# Side-chain changes in a minibinder against an archaeal MobB domain protein

The target is an archaeal protein containing a molybdopterin-guanine dinucleotide biosynthesis protein B (MobB) domain.

Target sequence: MTPPVICIVGKSKSEKTRLMEELVKELKSRGLRVGALKHHKHDDFEMDKEGKDTWKYAKAGADTVAISSPVKLAVIKNVKGEIELGEILDRYFADNDIVLADGFALSDKPRIILADSSGDIETFKRGCEVVAVVGKTGLEINDIDSIVERILGFSKR

Starting binder sequence: QSLSEIEAFLRKFGPRTEKEAEQAVVVLAFDLDIDVYDPANEAEVERYRAEVLAFLARTRANQ

The two are predicted to dock like this:
Amino acid sequence: MTPPVICIVGKSKSEKTRLMEELVKELKSRGLRVGALKHHKHDDFEMDKEGKDTWKYAKAGADTVAISSPVKLAVIKNVKGEIELGEILDRYFADNDIVLADGFALSDKPRIILADSSGDIETFKRGCEVVAVVGKTGLEINDIDSIVERILGFSKR
Amino acid sequence: QSLSEIEAFLRKFGPRTEKEAEQAVVVLAFDLDIDVYDPANEAEVERYRAEVLAFLARTRANQ
Repeated sequence: MTPPVICIVGKSKSEKTRLMEELVKELKSRGLRVGALKHHKHDDFEMDKEGKDTWKYAKAGADTVAISSPVKLAVIKNVKGEIELGEILDRYFADNDIVLADGFALSDKPRIILADSSGDIETFKRGCEVVAVVGKTGLEINDIDSIVERILGFSKR
Repeated sequence: QSLSEIEAFLRKFGPRTEKEAEQAVVVLAFDLDIDVYDPANEAEVERYRAEVLAFLARTRANQ
């Protein structure tokens, strides 16, 4: 089954990152398996560290590199076009109870909107379901319990 | 950010009015991880606004 995804969108990058971190912590504390995903649009993305073995393998031309350990698996895969969000969820997040996505504002997925005005809400809603509004016009960003309750209520629907 | 990627974004966003064009600038900046509140980014944001307005003008001319 494709896990439910909720996108975190809005103009404030620092508040978005903080909210993502706090939501992951709280959802985990409630016993959920939580995935996190970031939409990065620049073609200059690099997660691997220069000089590492996998970095060298990738520079030599490997299309997929991976590191396997007893407790972690990391995979970096070159793609020839952006993989659709639903496919990413199906392939890589099927063992999660919920996924929080940083971005994907143009997707049709439900969203939490960081908003200080009704204009921000209108800009980022885009005809999609709104799980919560956080900021001056919504829930306090520090009221993590209320935001998580909205997430959990939405995910059970 | 390349012009073809900006155009792909704009085709998906679909702005039809000046208001929607301004919304598109804001969402595009967010999508590109550009902090619109940082004055150092003002020139870059204005460049994207120009691209968005050009897209809107082309869309209207083509009906």

All structures here are computed, as is every gain or loss in binding, and none has been checked by measurement.

## 1. Gln1→Asp and Gln23→Val

Each variant is built on and compared with the template, the best design so far, which at first is the starting binder. Its Gln1 hydrogen-bonds to target His42, and its Gln23, in helix 2, rests against target Thr123.

Changing both is predicted to weaken binding, so the template stays. The variant has no reliable modelled placement on the target. Either shorter side chain might fall short of its partner, but their effects cannot be separated.

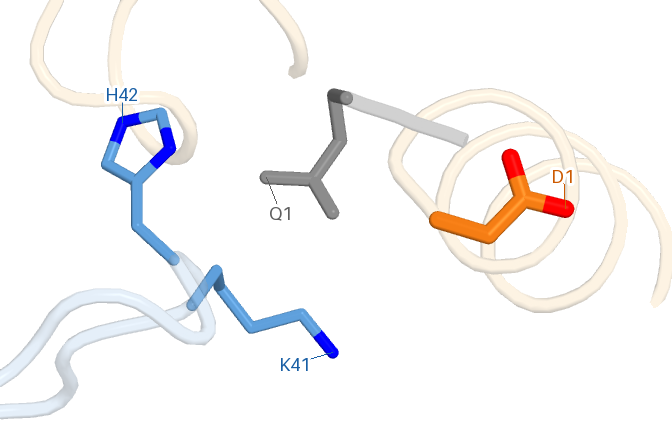
Gln1→Asp near target Lys41 and His42, with the variant overlaid on the template's pose and the old side chain in gray, the new in orange and target residues in blue. The close-ups each come from a single predicted structure, whose polar contacts are dashed; only those that persist from model to model count as bonds in the text.

## 2. Val27→Phe and Phe30→Gln

Both positions lie in binder helix 2 and touch target Phe124. Phe30 also contacts the target's Val9, Gly10, Lys16, Gly103 and Ala105.

Predicted binding is weaker, and the pair is dropped. How this variant would dock is uncertain. A ring at 27 may crowd Phe124, or glutamine may fit poorly where Phe30 sat.

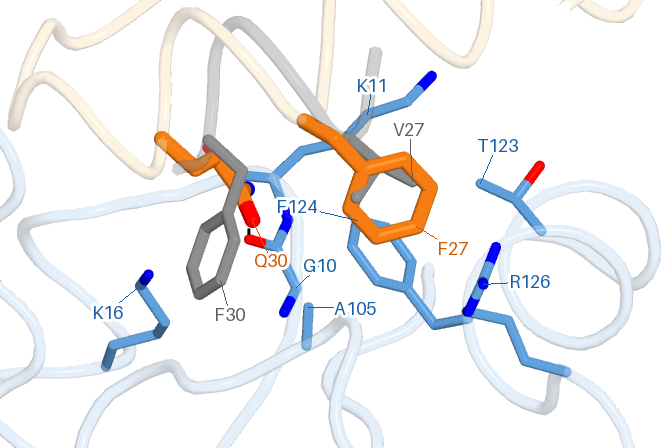
Val27→Phe and Phe30→Gln amid target residues including Gly10, Lys16 and Phe124.

## 3. Lys12→Val

In binder helix 1, Lys12 lies against target Leu106.

Valine here is predicted to be damaging and is not kept. No dependable pose emerges, so any explanation is tentative. Lysine's long hydrocarbon stem may cover Leu106 better than a short branched side chain, and valine is also less favorable in helices.

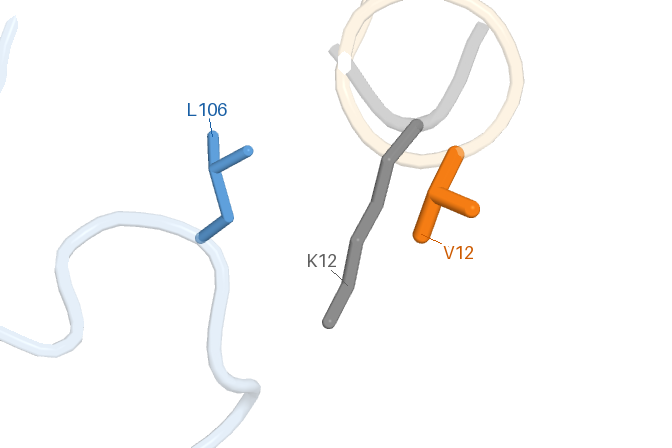
Lys12→Val beside target Leu106, with the variant overlaid on the template's pose.

## 4. Phe30→Ser and Phe55→Trp

The binder's Phe30 sits among target Val9, Gly10, Lys16, Gly103, Ala105 and Phe124. Phe55, in helix 3, has no lasting contact with the target.

The variant is predicted to bind more tightly and becomes the template. Ser30 still touches Phe124, and it hydrogen-bonds to the backbone of Gly10 and, through both side chain and backbone, to Lys16. Nearby, binder Leu32 gains contact with target Lys41, and binder Asp35 meets target Lys13 and hydrogen-bonds to its backbone.

A small hydroxyl group plausibly suits this site, with its exposed backbone and charged lysine, better than a ring. Trp55 stays off the interface but could affect the binder's fold, so the credit belongs to the pair.

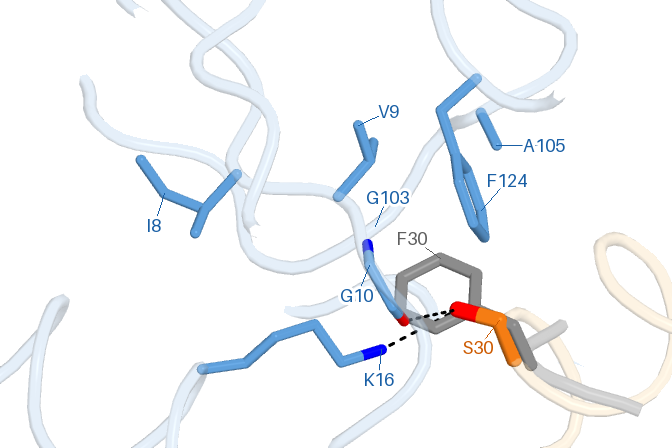
Phe30→Ser among target residues including Gly10, Lys16 and Phe124.

## 5. Lys12→Gln

This change removes the positive charge from binder Lys12, which leans on target Leu106.

Glutamine is predicted to be tolerated, with no clear gain, and the template keeps lysine. Gln12 maintains the Leu106 contact. Taken with the valine result, this suggests that a fairly long, helix-friendly side chain matters more here than charge.

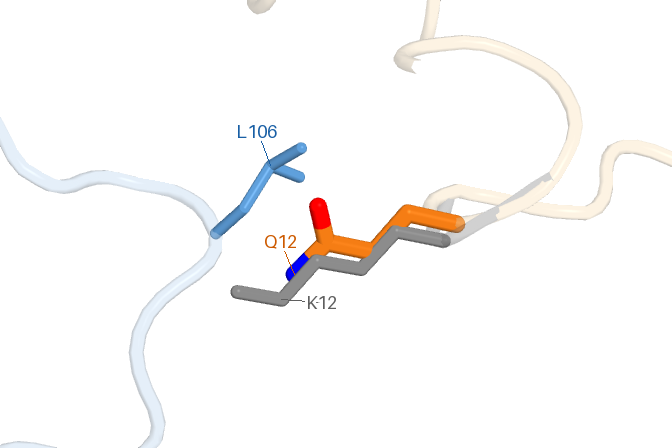
Lys12→Gln next to target Leu106.

## 6. Lys19→Arg

Binder Lys19, in helix 2, forms a salt bridge with target Glu122.

Predicted binding is essentially unchanged, so lysine remains. Arg19 makes the same salt bridge, and either long, positive side chain appears able to serve.

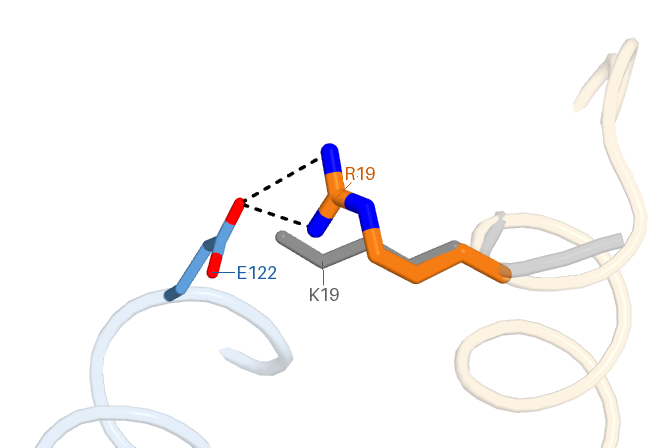
Lys19→Arg next to target Glu122.

## 7. Phe9→Tyr and Asp33→Glu

Phe9, in binder helix 1, contacts target Leu106. Asp33, in the loop after helix 2, lies against target Lys13 and forms salt bridges with both Lys13 and Lys38.

The modelled interaction gets weaker, and neither change is retained. Both new residues keep their predecessors' contacts, but binder Asp35 loses its packing and hydrogen bond with Lys13. The longer Glu33 may shift the loop, or the hydroxyl of Tyr9 may be unwelcome near a leucine.

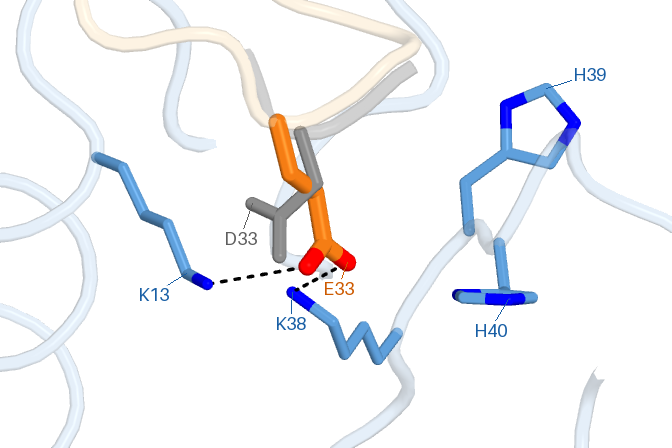
Asp33→Glu with target Lys13, Lys38, His39 and His40.

## 8. Val26→Ile and Leu28→Asn

Val26, in binder helix 2, nestles against target Lys11, Thr123 and Phe124. Leu28, in the same helix, makes no consistent target contact.

Together the changes are predicted to weaken binding greatly, and the template stands. The variant finds no convincing docked position. Isoleucine may overfill the space at 26, while asparagine, a poor helix former, may destabilize the binder even without touching the target.

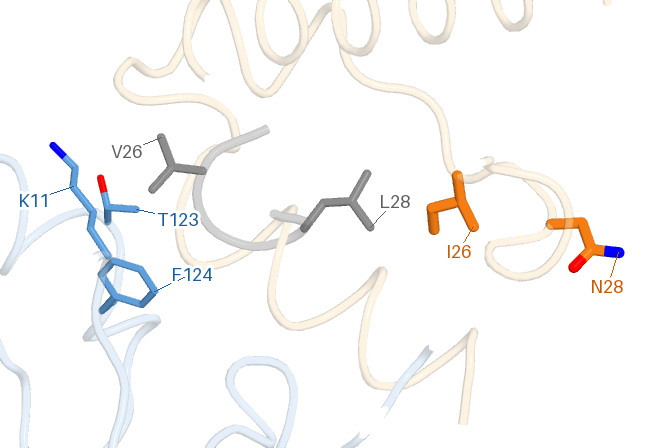
Val26→Ile and Leu28→Asn with target Lys11, Thr123 and Phe124, the variant overlaid on the template's pose.

## 9. Asp31→Glu

Binder Asp31, near the end of helix 2, rests against target Lys41. Glutamate keeps the charge and adds one methylene group.

This change is predicted to strengthen binding and joins the template. Glu31 hydrogen-bonds to target His39 and to the backbone of Phe104 and Ala105, packing against those two residues as well. The extra length probably lets the carboxylate reach partners that aspartate cannot.

The gain comes even though binder Ser30 loses its side-chain hydrogen bonds to Gly10 and Lys16, and binder Asp35 its bond to the Lys13 backbone.

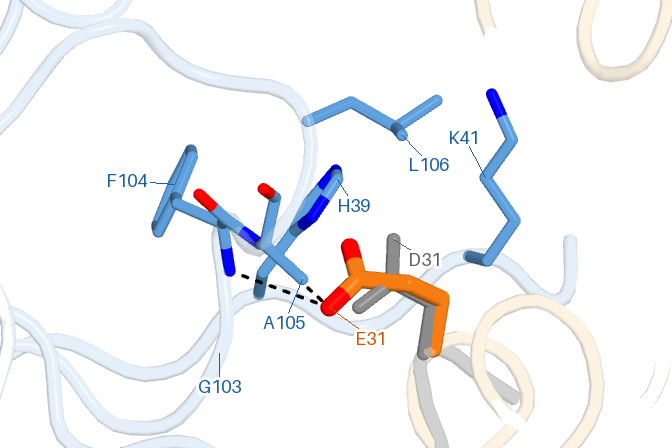
Asp31→Glu among target residues including His39, Lys41, Phe104 and Ala105.

## 10. Val27→His

The binder's Val27 makes a hydrophobic contact with target Phe124.

With histidine, predicted binding is much weaker, so valine stays. The modelled placement is too uncertain to assign new contacts. Both rings tried here, phenylalanine and histidine, appear in variants that fare worse, which suggests room for only a compact side chain, though histidine alone was tested singly.

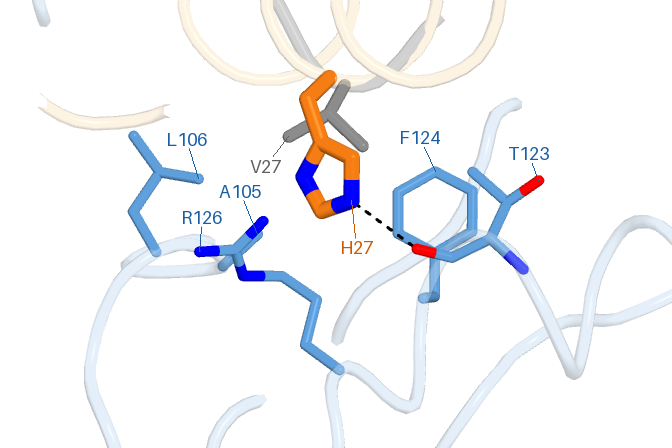
Val27→His near target Ala105, Leu106, Thr123, Phe124 and Arg126.

## 11. Phe9→Val and Phe13→Trp

These two phenylalanines of binder helix 1 share target Leu106, and Phe13 also touches target Arg126.

The variant is predicted to bind far more weakly and is set aside. Val9 and Trp13 keep the same partners, but Leu106 loses contact with binder Lys12 and gains it with binder Val27. Binder Ser30 recovers its hydrogen bonds to Gly10 and Lys16, which does not compensate. Shrinking one side chain while enlarging its neighbor may change how helix 1 sits over Leu106.

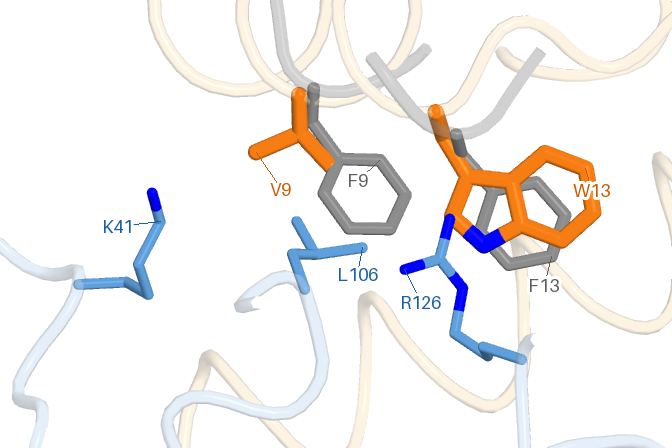
Phe9→Val and Phe13→Trp with target Lys41, Leu106 and Arg126.

## 12. Val36→Tyr

Val36, in the binder loop following helix 2, touches target Lys11.

Tyrosine is predicted to be tolerated but no better, and valine is retained. Tyr36 keeps the contact and adds a backbone-to-backbone hydrogen bond with Lys11. Binder Ser30 regains its bonds to Gly10 and Lys16, and binder Asp35 touches target Ser12. These additions bring no predicted benefit, a reminder that more contacts need not mean a better design.

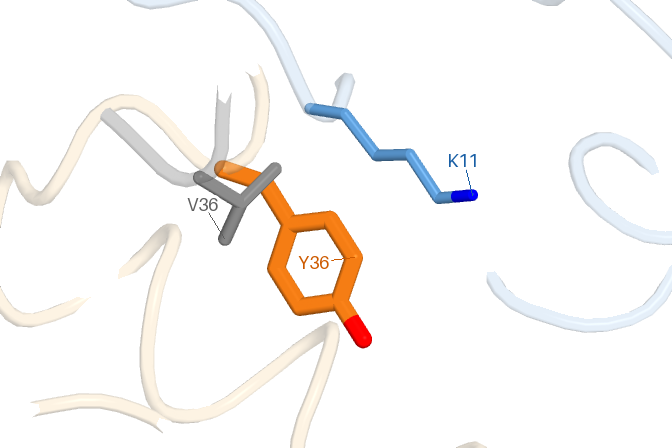
Val36→Tyr beside target Lys11.

## 13. Ser30→Val

In the template, the side chain of binder Ser30 lies against target Phe124.

Replacing it is predicted to be damaging, so serine stays. Val30 contacts target Gly10 and Lys11 instead, and binder Glu31 loses its packing against target Phe104. The branched, nonpolar side chain may nudge the end of helix 2 out of place. A preference for a small polar residue would fit all the results at this position, including those with phenylalanine and glutamine.

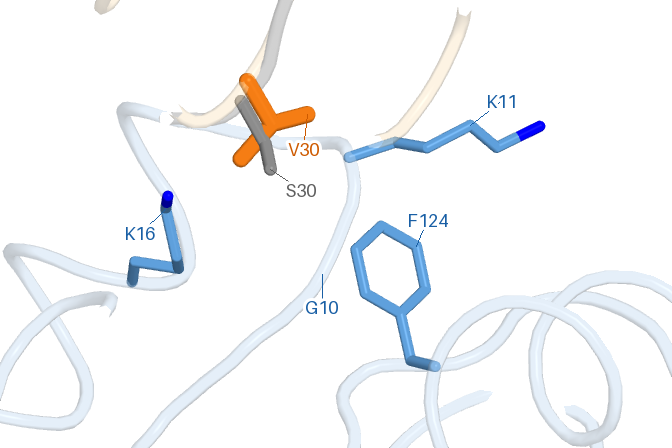
Ser30→Val with target Gly10, Lys11, Lys16 and Phe124.

## 14. Phe9→Ile and Lys12→Val

Binder Phe9 and Lys12, a helical turn apart, both press against target Leu106.

The modelled interaction gets much weaker, and the template is unchanged. Both new residues still touch Leu106, and Ile9 also reaches target Lys41. Elsewhere, binder Val27 trades Phe124 for Leu106, while binder Phe13 loses Arg126 and binder Glu31 loses its packing on Phe104. New hydrogen bonds from binder Glu5 and Ser30 to the backbone of target Asp43 and Gly10, respectively, do not make up for this.

Two short branched residues may alter the seating of helix 1. Valine at 12 was already unfavorable alone on an earlier template, so the share due to Ile9 is unclear.

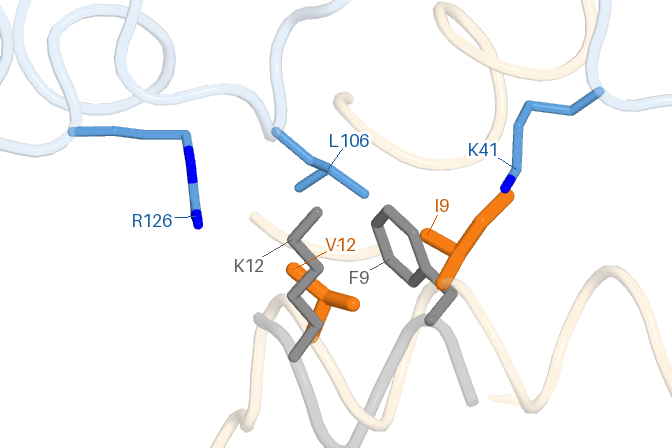
Phe9→Ile and Lys12→Val with target Lys41, Leu106 and Arg126.

## 15. Tyr37→Asp

The binder's loop residue Tyr37 hydrogen-bonds to target Lys11 and Asp116 and lies against Lys11 and Ser12.

Aspartate is predicted to be advantageous, and this variant becomes the template. Asp37 replaces those contacts with a salt bridge to Lys11. Binder Glu31 also shifts, gaining packing against Lys41 and losing it against Phe104. With Lys11, Lys13 and Lys16 close together in the target, a negative charge probably complements this region better than an aromatic ring.

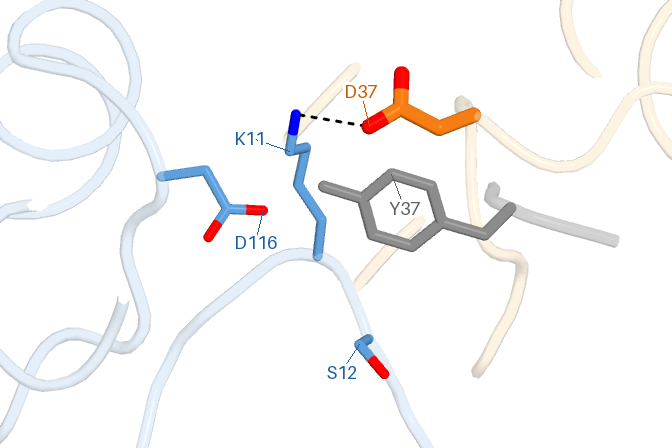
Tyr37→Asp with target Lys11, Ser12 and Asp116.

## 16. Gln23→Glu and Asp35→Ile

Binder Gln23 contacts target Thr123, while Asp35, in the binder's loop, now only grazes target Lys11 and Ser12.

Predicted binding is far weaker, and both changes are discarded. Glu23 still touches Thr123, and Ile35 has no persistent target contact, so the contacts explain little. Charge may matter, since the variant adds an acid near target Glu122 and removes one from beside the target's lysines.

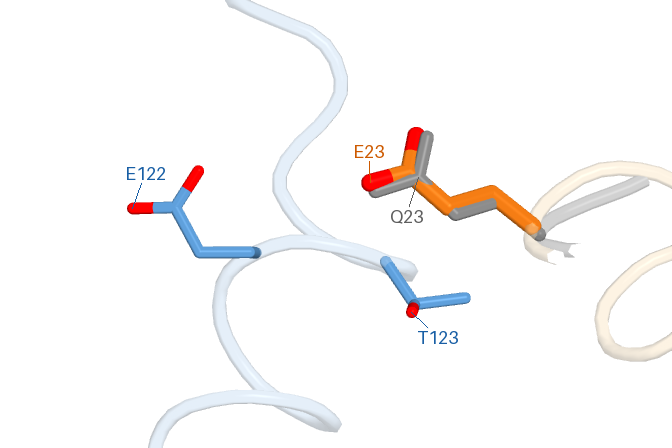
Gln23→Glu near target Glu122 and Thr123.

## 17. Phe13→Tyr and Lys19→Asp

Binder Phe13 lies against target Leu106 and Arg126, and binder Lys19 pairs with target Glu122.

This variant is predicted to bind more weakly and is not adopted. Tyr13 keeps both contacts, whereas Asp19 no longer engages the target. The lost salt bridge is the likeliest cause, consistent with arginine being tolerated at 19, although the tyrosine may contribute.

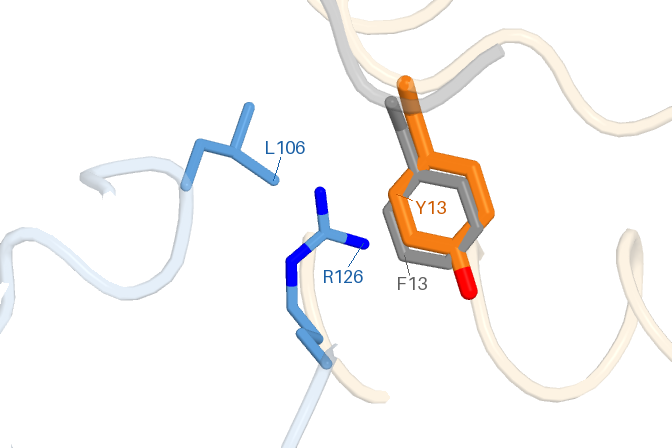
Phe13→Tyr with target Leu106 and Arg126.

## What this target wants from a binder

The best design is variant 15, which carries Phe30→Ser, Asp31→Glu, Tyr37→Asp and Phe55→Trp. Its interface is modelled with confidence, and it is predicted to bind much more tightly than the starting binder.

Final binder sequence: QSLSEIEAFLRKFGPRTEKEAEQAVVVLASELDIDVDDPANEAEVERYRAEVLAWLARTRANQ

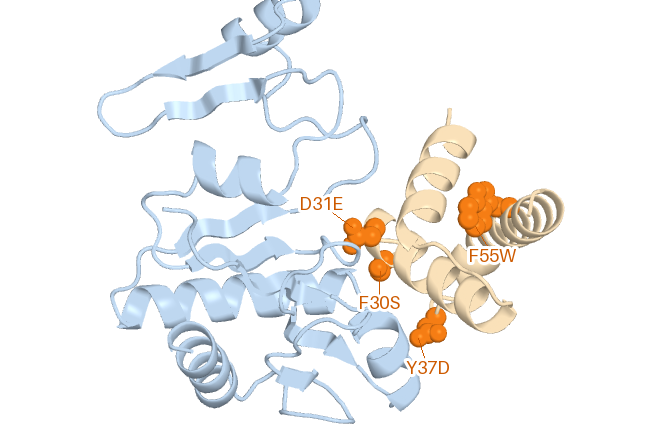
The final complex, with the target in pale blue, the binder in pale orange and side chains that differ from the start as orange spheres.

The predictions favor polar and acidic residues at the end of binder helix 2 and in the following loop. Position 30 suits a small serine near target Lys16, and position 31 a glutamate long enough to reach His39 and the backbone of Phe104 and Ala105. Aspartates at 33 and 37 pair with target Lys38 and Lys11. Position 36 accepts valine or tyrosine.

Hydrophobic packing carries much of the rest. The predictions favor keeping the binder's compact Val26 and Val27 against target Phe124, and its Phe9 and Phe13 over target Leu106, joined by lysine or glutamine at 12. Opposite target Glu122, binder position 19 does equally well with lysine or arginine.

The clearest things to avoid, each predicted to weaken binding on its own, are valine at 12 or 30 and histidine at 27. Paired changes also caution against short branched residues at 9, acids at 19 or 23, and disturbing Val26 or Leu28, though their individual effects remain unresolved.